# Fitting an antibody to a mixed surface on a cupin

This site on a Patescibacteria cupin poses a problem of mixed chemistry. Its strands and loops present greasy side chains, polar groups and charges of both signs close together. An antibody must cover the nonpolar patches while replacing the hydrogen bonds that polar groups would otherwise make with water.

Target sequence: MVVMPNTIIKPWGFEIKLTDDSLPYSGKIAFTKAGHRWSLQSHDQKTETITLLSGQAKFTLGQDTNEMKPNIGYTVLPNTIHRFEAISDCVTVEIATPEIGTTTRLQDDFNRPSETETIRNSPNRGWNNLNE

Starting antibody Fv: VH: DVQLQESGPSLVKPSQTLSLTCSVTGDSIKLRFGSWIRKFPGNRLEYMGFVSHSGETYYNPSLKSRISITRDTSKNQYYLDLNSVTTEDTATYYCANKGMLYWGQGTLVTVSA VL: DIVLTQSPATLSVTPGNSVSLSCRASQSITYALHWYQQKSHESPRLLIKYASKLESGIPSRFSGSGSGTDFTLSINSVETEDFGMYFCQQSKGFQTTFGGGTKLEIK

Predicted complex (target, then binder):
Amino acid sequence: MVVMPNTIIKPWGFEIKLTDDSLPYSGKIAFTKAGHRWSLQSHDQKTETITLLSGQAKFTLGQDTNEMKPNIGYTVLPNTIHRFEAISDCVTVEIATPEIGTTTRLQDDFNRPSETETIRNSPNRGWNNLNE
Amino acid sequence: DVQLQESGPSLVKPSQTLSLTCSVTGDSIKLRFGSWIRKFPGNRLEYMGFVSHSGETYYNPSLKSRISITRDTSKNQYYLDLNSVTTEDTATYYCANKGMLYWGQGTLVTVSA
Amino acid sequence: DIVLTQSPATLSVTPGNSVSLSCRASQSITYALHWYQQKSHESPRLLIKYASKLESGIPSRFSGSGSGTDFTLSINSVETEDFGMYFCQQSKGFQTTFGGGTKLEIK
Repeated sequence: MVVMPNTIIKPWGFEIKLTDDSLPYSGKIAFTKAGHRWSLQSHDQKTETITLLSGQAKFTLGQDTNEMKPNIGYTVLPNTIHRFEAISDCVTVEIATPEIGTTTRLQDDFNRPSETETIRNSPNRGWNNLNE
Repeated sequence: DVQLQESGPSLVKPSQTLSLTCSVTGDSIKLRFGSWIRKFPGNRLEYMGFVSHSGETYYNPSLKSRISITRDTSKNQYYLDLNSVTTEDTATYYCANKGMLYWGQGTLVTVSA
Repeated sequence: DIVLTQSPATLSVTPGNSVSLSCRASQSITYALHWYQQKSHESPRLLIKYASKLESGIPSRFSGSGSGTDFTLSINSVETEDFGMYFCQQSKGFQTTFGGGTKLEIK
């Protein structure tokens, strides 16, 4: 077992990466601060399933938004618009195919760029001045 | 029972602004995206854009400088404004929500001098 | 823009026979393709999402298949209520386009 720093800081909170990039699947735990939300976004190749473990949240899937039910799998197929929005402090689990392809952001509260392979592998993932 | 109903003028002169309202009954639009779609003579459909549940918009690039899609959750309505219309904007206009699962009946708008 | 080409433009069929309608995308859209039916003087009706997922309340004689660029809507044992226009629609990212449609008519 390799023990490595697997926490990824996000402007809305942080993620704990559960899986090594060499595996044919990906797993993460995300901690999202109350009142914060992820980008309104779409992945061109990634399939992911997200479940709410604790807190209150809204989830946009396709062109519809609902209060997220805990312990229910919300599967995002490629090219599906989605957004997670924390009402209270939230913990989520994500299970996905490998991190490949492009994430296109229609809107992001933190002004982050769309995420390409190059940006994903760059320092700070292209998020300049996140700490400001 | 969810119903969407378009309303507005059926005749608009060139260079004017086309303004349509979509009234929704049987469900709240608070958590829904609202979309506008038009069907030209000859049965060609064009997606015009959406407004999200929190006000973010996407517009078809072919319309980007002329279109505005808005909503009013207190009235449970979506709105379409299309500026500087020409005869090529003659179409049946539909509103839709919930991922284009629910559609209005459509309203024919003719642009003619 | 992603162009969707539907074929044939018109398809004549005797009720009780089965048909297949084609939609081809100008670039891969994975499975972000959806099918609608529109009868005369009605609004479009969603039949199938994501290439093959049948929408609730749609008869099981409708089915969809395909991925990437080539997609098919199949109607097993066409009924008289099935005649009308059929459109495919893609939703890759935020951009959405429709195909030109296939008219299904009685032979």

Every structure and outcome here came from computation, with nothing measured. H: and L: mark the antibody's heavy and light chains, numbered sequentially; unprefixed residues are the target's. Each mutant was compared with the baseline, the best design up to then, and its substitutions were kept only if it surpassed that design.

## L:glycine 93 to tyrosine

L:Gly93, in CDR-L3, only grazed Ser42, Asn79 and Ile81. With tyrosine there, computed binding went down sharply. No reliable complex emerged, possibly because a large ring could not fit where there had been no side chain.

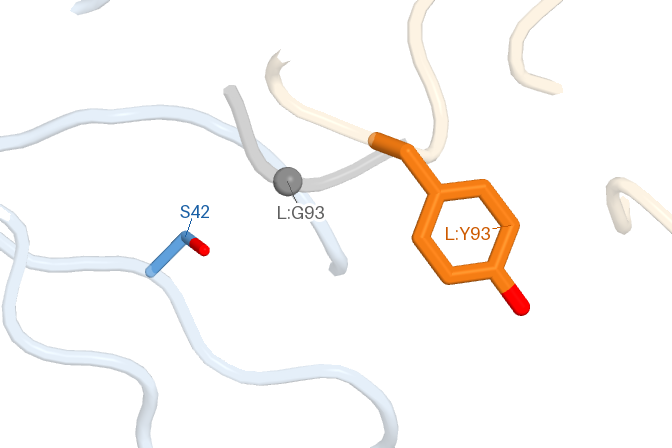
L:glycine 93 to tyrosine near Ser42, with old side chains gray, new ones orange and target residues blue in all close-ups. These views use one predicted model apiece and draw its polar contacts as dashes; the discussion ignores those that don't recur across predictions.

## H:phenylalanine 33 to glutamine, L:lysine 92 to threonine

H:Phe33, in CDR-H1, rested against Thr60 and Gln63 and shared a backbone hydrogen bond with Gln63. L:Lys92 lay against Asn79. The predicted effect was strongly negative. The antibody's placement became uncertain; lost ring packing is a plausible cause, but either substitution could have been responsible.

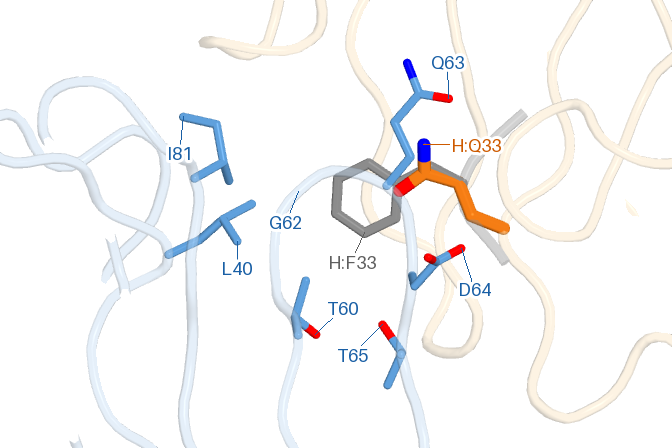
H:phenylalanine 33 to glutamine, with target residues including Thr60, Gln63 and Ile81.

## L:tyrosine 31 to phenylalanine

L:Tyr31, in CDR-L1, just brushed Leu77. Removing its hydroxyl left predicted affinity essentially unchanged, and the baseline stayed. The phenylalanine made no persistent contact, and L:Tyr50 stopped packing against Thr80, so neither contact seemed to matter much.

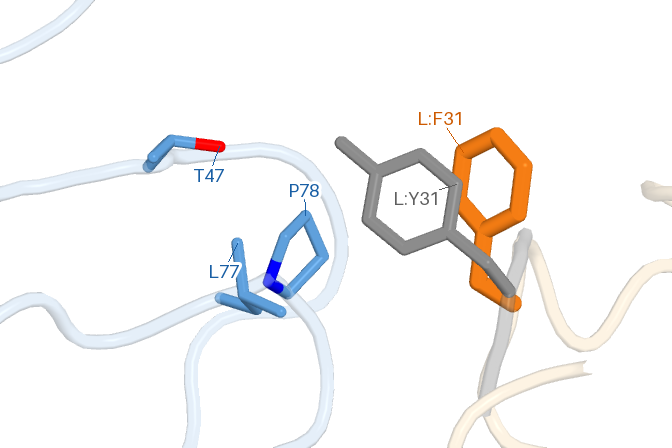
L:tyrosine 31 to phenylalanine near Thr47, Leu77 and Pro78.

## H:phenylalanine 50 to tryptophan, H:glutamate 56 to tyrosine

In CDR-H2, H:Phe50 covered Ile81 and Leu106, while H:Glu56 formed salt bridges with Arg37 and Arg83 and touched Gln107. The modelled interface deteriorated severely, leaving no dependable pose. Crowding by the larger ring, loss of the negative charge, or both might explain this.

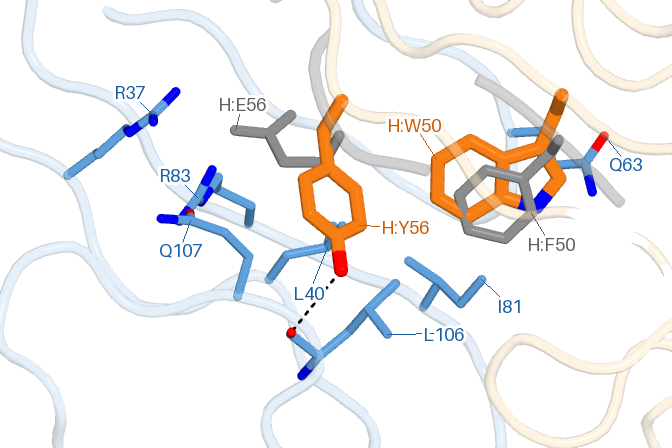
H:phenylalanine 50 to tryptophan and H:glutamate 56 to tyrosine, with target residues including Arg37, Ile81, Arg83 and Leu106.

## H:leucine 31 to tyrosine, H:phenylalanine 33 to arginine

H:Leu31 packed against Thr65 and hydrogen-bonded to it, backbone to backbone; H:Phe33 lay on Thr60 and Gln63. Predicted affinity decreased steeply. The mutant could not be placed with confidence. Burying arginine's charge in place of a ring may have been costly, though the tyrosine's share is unknown.

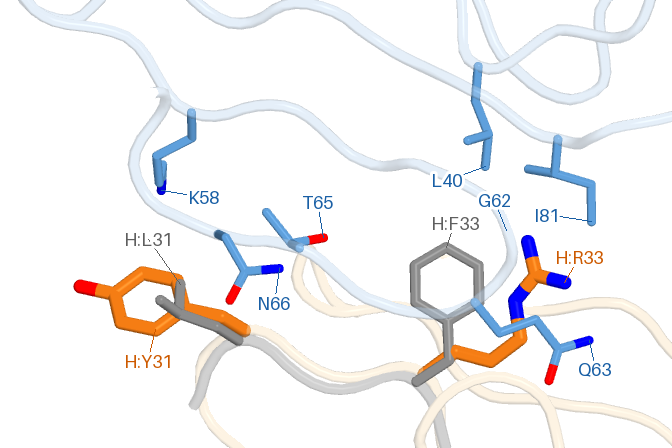
H:leucine 31 to tyrosine and H:phenylalanine 33 to arginine, overlaid on the baseline pose near Gln63, Thr65 and Ile81.

## H:lysine 98 to arginine, L:tyrosine 50 to arginine

H:Lys98, in CDR-H3, touched Asp64. L:Tyr50, in CDR-L2, packed against Leu77 and Thr80 and hydrogen-bonded to the latter. Computed binding went up, and this mutant became the baseline.

H:Arg98 added a salt bridge to Asp64, while L:Arg50 kept the Leu77 contact and hydrogen-bonded to the backbone of Pro78. Gln63 gained a hydrogen bond with the H:Gly99 backbone but lost those with H:Ser35 and H:Tyr47, and L:Thr30 slipped off Pro78. Arginine's reach and multiple hydrogen-bond donors may have suited both places, but the credit cannot be divided.

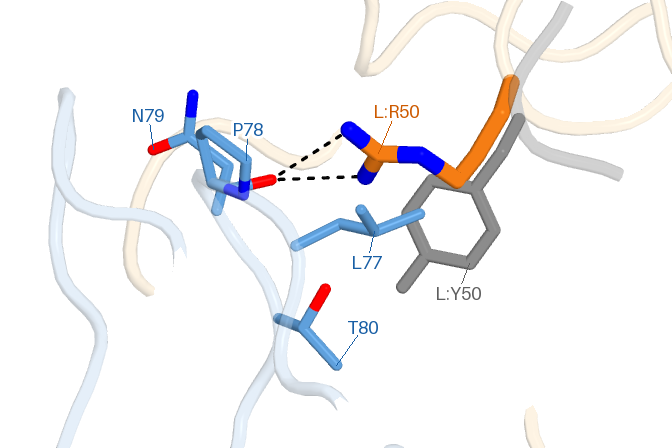
L:tyrosine 50 to arginine beside Leu77, Pro78, Asn79 and Thr80.

## H:tyrosine 58 to leucine

H:Tyr58, in CDR-H2, leaned on Leu106. The substitution had a large negative predicted effect. Leucine still touched Leu106, so the contacts do not explain the loss.

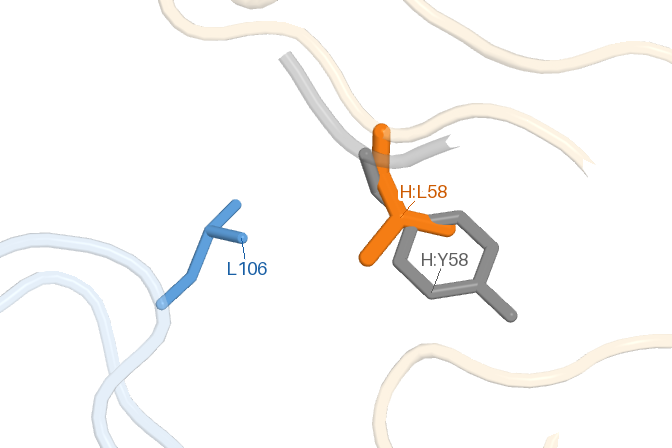
H:tyrosine 58 to leucine next to Leu106.

## H:glutamate 56 to methionine

Besides bridging Arg37 and Arg83, H:Glu56 now touched Leu40 and Gln107. With methionine, computed binding fell a long way, and no trustworthy pose remained. Methionine is similar in length but neutral, which suggests that the two arginines needed their negative partner.

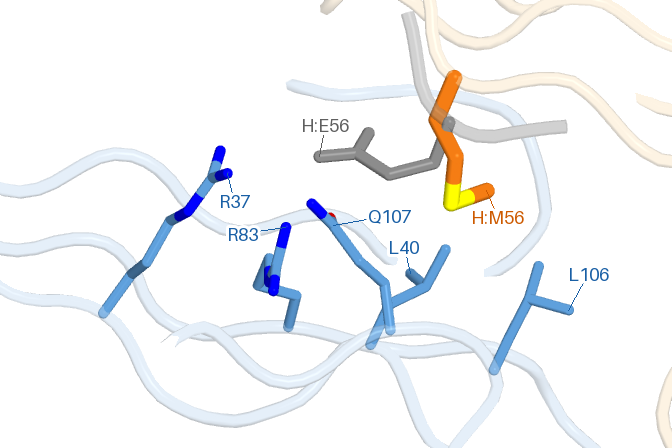
H:glutamate 56 to methionine among Arg37, Leu40, Arg83, Leu106 and Gln107.

## H:phenylalanine 33 to histidine, L:arginine 50 to tryptophan

In this baseline H:Phe33 reached Ile81 as well as Thr60 and Gln63, while L:Arg50 engaged Leu77 and the Pro78 backbone. The modelled interface deteriorated badly. No convincing arrangement was found. Histidine is smaller and more polar than phenylalanine, and tryptophan bulkier and stiffer than arginine; either difference could have mattered.

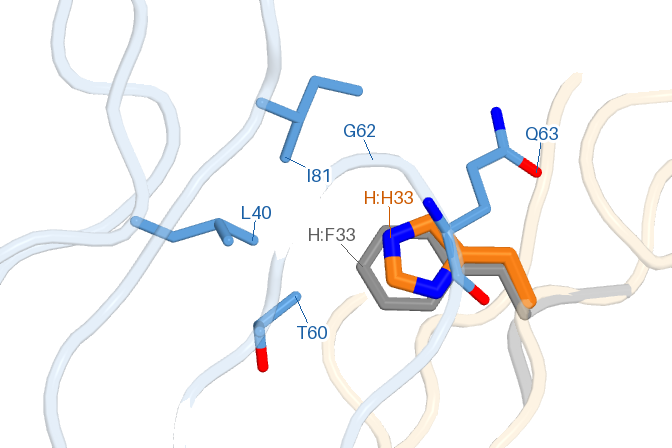
H:phenylalanine 33 to histidine, overlaid on the baseline pose near Thr60, Gln63 and Ile81.

## H:phenylalanine 33 to tyrosine, L:serine 91 to asparagine

H:Phe33 sat against Thr60, Gln63 and Ile81, whereas L:Ser91, in CDR-L3, scarcely reached Asn79. Predicted affinity decreased greatly, and the pose became unreliable. There may have been no room for the added hydroxyl, or for the larger asparagine.

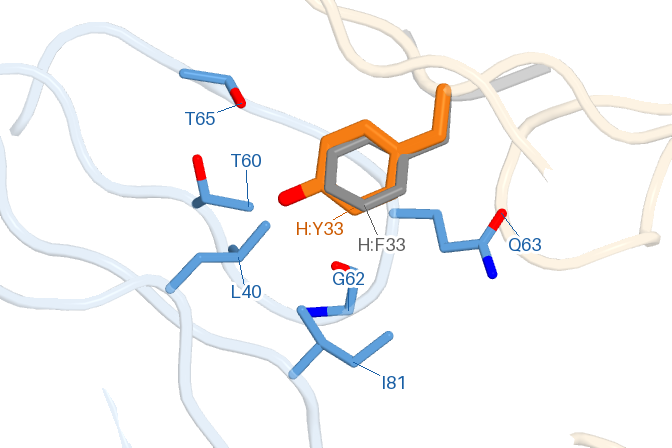
H:phenylalanine 33 to tyrosine, overlaid on the baseline pose near Thr60, Gln63, Thr65 and Ile81.

## H:phenylalanine 33 to leucine, L:phenylalanine 94 to valine

H:Phe33 covered Thr60, Gln63 and Ile81, and L:Phe94, in CDR-L3, spanned Leu40, Gln41, Ser42, Ile81, Thr104 and Leu106. The predicted effect was heavily negative. No well-defined complex survived. Both replacements were hydrophobic but smaller, so one or both probably left a gap.

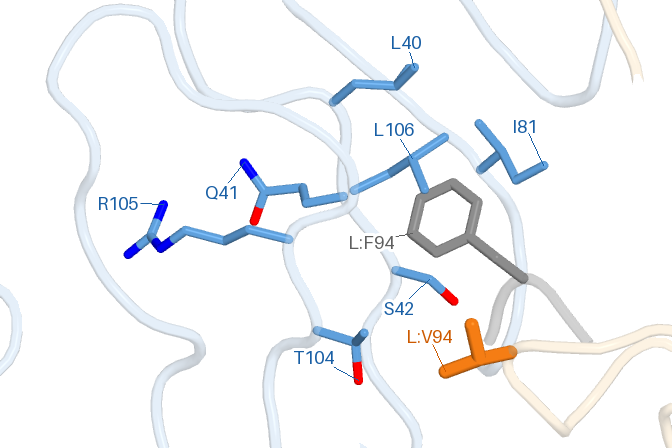
L:phenylalanine 94 to valine, overlaid on the baseline pose near Leu40, Ile81, Thr104 and Leu106.

## L:glutamine 95 to serine

L:Gln95, in CDR-L3, had no lasting contact with the target. Computed binding held about level, and the substitution was not adopted here. Serine made no steady contact either, which probably explains the indifference.

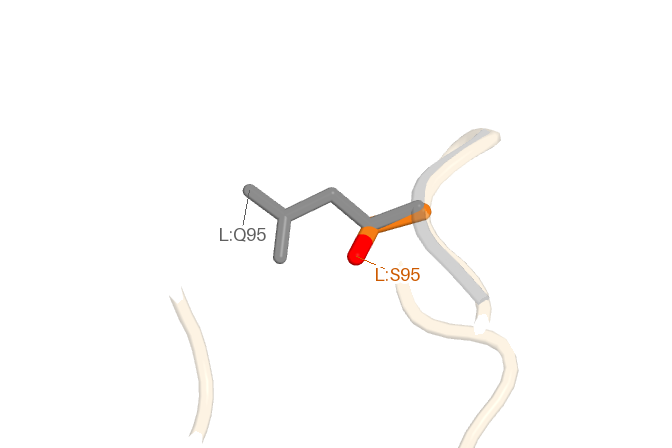
L:glutamine 95 to serine, with no target residue close enough to draw.

## H:arginine 98 to threonine

H:Arg98 lay against Asp64 and formed a salt bridge with it. Threonine brought a large decrease in predicted affinity. It only skimmed Gln63. Meanwhile Asn79 traded a hydrogen bond with the L:Gly93 backbone for one with that of L:Ile29, and L:Thr30 returned to Pro78. Unlike lysine or arginine, threonine is short and uncharged, so losing Asp64 was the likely cost.

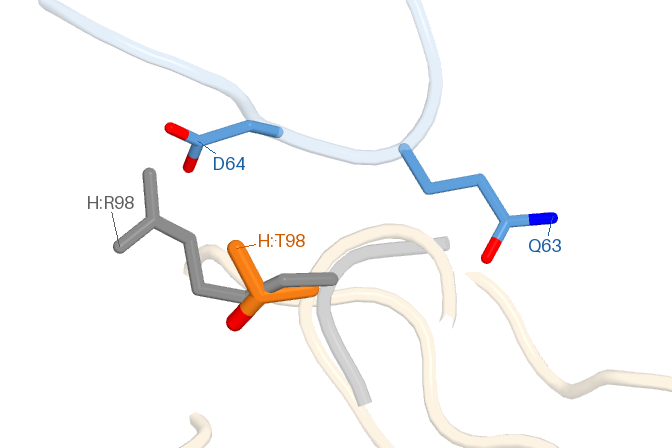
H:arginine 98 to threonine near Gln63 and Asp64.

## H:histidine 53 to threonine

H:His53, in CDR-H2, packed against Thr60 and Thr65 and hydrogen-bonded to Thr65 and Glu85. The modelled interface improved, making this the new baseline. H:Thr53 kept only the packing and hydrogen bond with Thr65, and H:Leu31 lost its packing there. A smaller polar residue may have fitted more easily, but the contacts alone do not account for the gain.

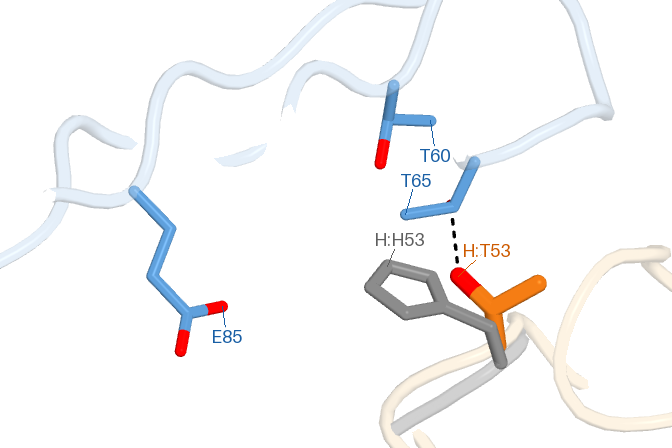
H:histidine 53 to threonine near Thr60, Thr65 and Glu85.

## H:glutamate 56 to lysine

H:Glu56 still paired with Arg37 and Arg83 and touched Leu40 and Gln107. Reversing its charge sent computed binding far down. Lysine lay against Leu106 and Gln107 instead. Both salt bridges were gone, and repulsion from the arginines may have added to the penalty.

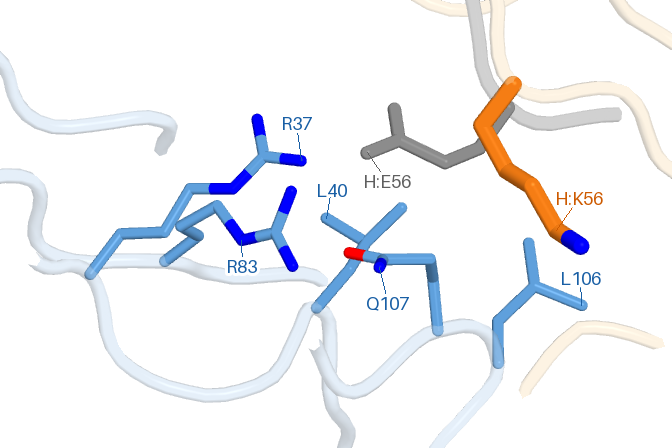
H:glutamate 56 to lysine among Arg37, Leu40, Arg83, Leu106 and Gln107.

## H:leucine 31 to tryptophan, L:glutamine 95 to serine

H:Leu31 now held Thr65 only through its backbone hydrogen bond, and L:Gln95 had no stable target contact. Predicted affinity increased, and both substitutions entered the baseline. H:Trp31 kept that bond and laid its broad ring against Thr65 and Asn66. L:Ser95 again made no steady contact and had been neutral alone in an earlier baseline, so tryptophan probably supplied the gain.

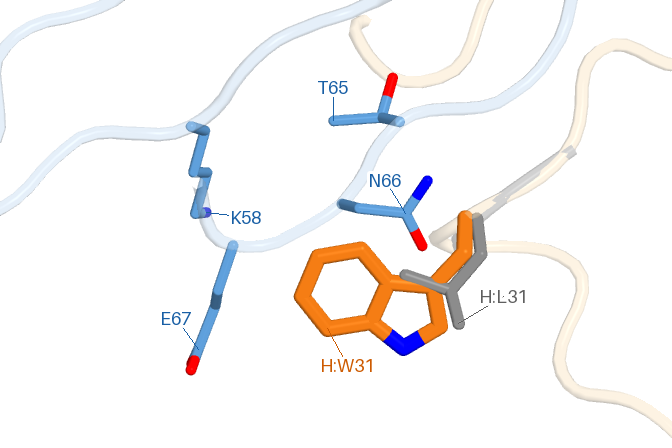
H:leucine 31 to tryptophan beside Lys58, Thr65, Asn66 and Glu67.

## H:glutamate 56 to isoleucine, L:arginine 50 to isoleucine

H:Glu56 bridged Arg37 and Arg83, and L:Arg50 touched Leu77 and bonded to the Pro78 backbone. The predicted effect was negative, though milder than for the other mutants at H:Glu56. H:Ile56 packed against Leu40, Leu106 and Gln107, and L:Ile50 against Leu77. Nonpolar packing may have partly offset the lost salt bridges and hydrogen bond, but the two effects cannot be separated.

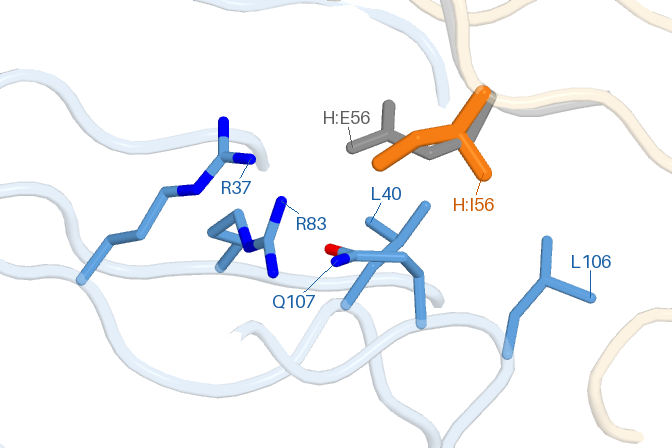
H:glutamate 56 to isoleucine among Arg37, Leu40, Arg83, Leu106 and Gln107.

## The resulting design

The best design carried H:leucine 31 to tryptophan, H:histidine 53 to threonine, H:lysine 98 to arginine, L:tyrosine 50 to arginine and L:glutamine 95 to serine. Its computed binding was far above that of the starting antibody, and its interface was confidently predicted.

Final sequence: VH: DVQLQESGPSLVKPSQTLSLTCSVTGDSIKWRFGSWIRKFPGNRLEYMGFVSTSGETYYNPSLKSRISITRDTSKNQYYLDLNSVTTEDTATYYCANRGMLYWGQGTLVTVSA VL: DIVLTQSPATLSVTPGNSVSLSCRASQSITYALHWYQQKSHESPRLLIKRASKLESGIPSRFSGSGSGTDFTLSINSVETEDFGMYFCQQSKGFSTTFGGGTKLEIK

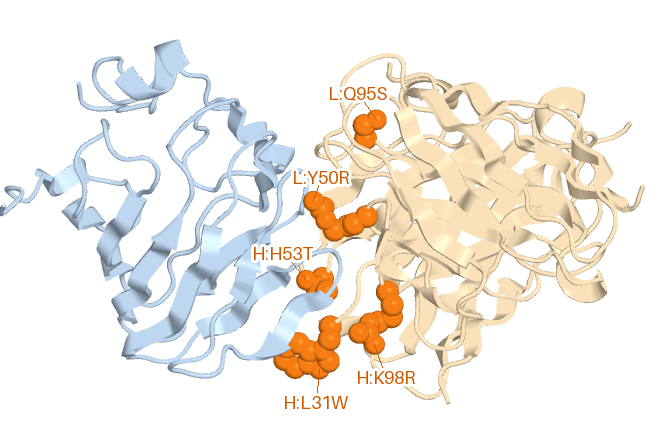
The whole final complex, with the target pale blue, the antibody pale orange and side chains that differ from the start as orange spheres.

## What this target wants from a binder

The predictions favored matched charges: H:Glu56 facing Arg37 and Arg83, and long positive side chains, H:Arg32 and H:Arg98, facing Asp64. They also favored aromatic cover, with H:Phe33, H:Phe50 and L:Phe94 around Ile81, H:Tyr58 at Leu106, and H:Trp31 along Thr65 and Asn66. Small, polar H:Thr53 suited Thr65, and L:Arg50 offered a hydrogen-bond donor to the Pro78 backbone. Backbone hydrogen bonds to Gln63, Thr65 and Asn79 completed the modelled interface.

The predictions argued against removing or reversing the charge of H:Glu56, putting a short neutral residue in place of H:Arg98, trading H:Tyr58 for leucine, or adding bulk at L:Gly93. Every mutant that altered one of those three phenylalanines also fared much worse, although each carried a second substitution, so the case for keeping them is less direct.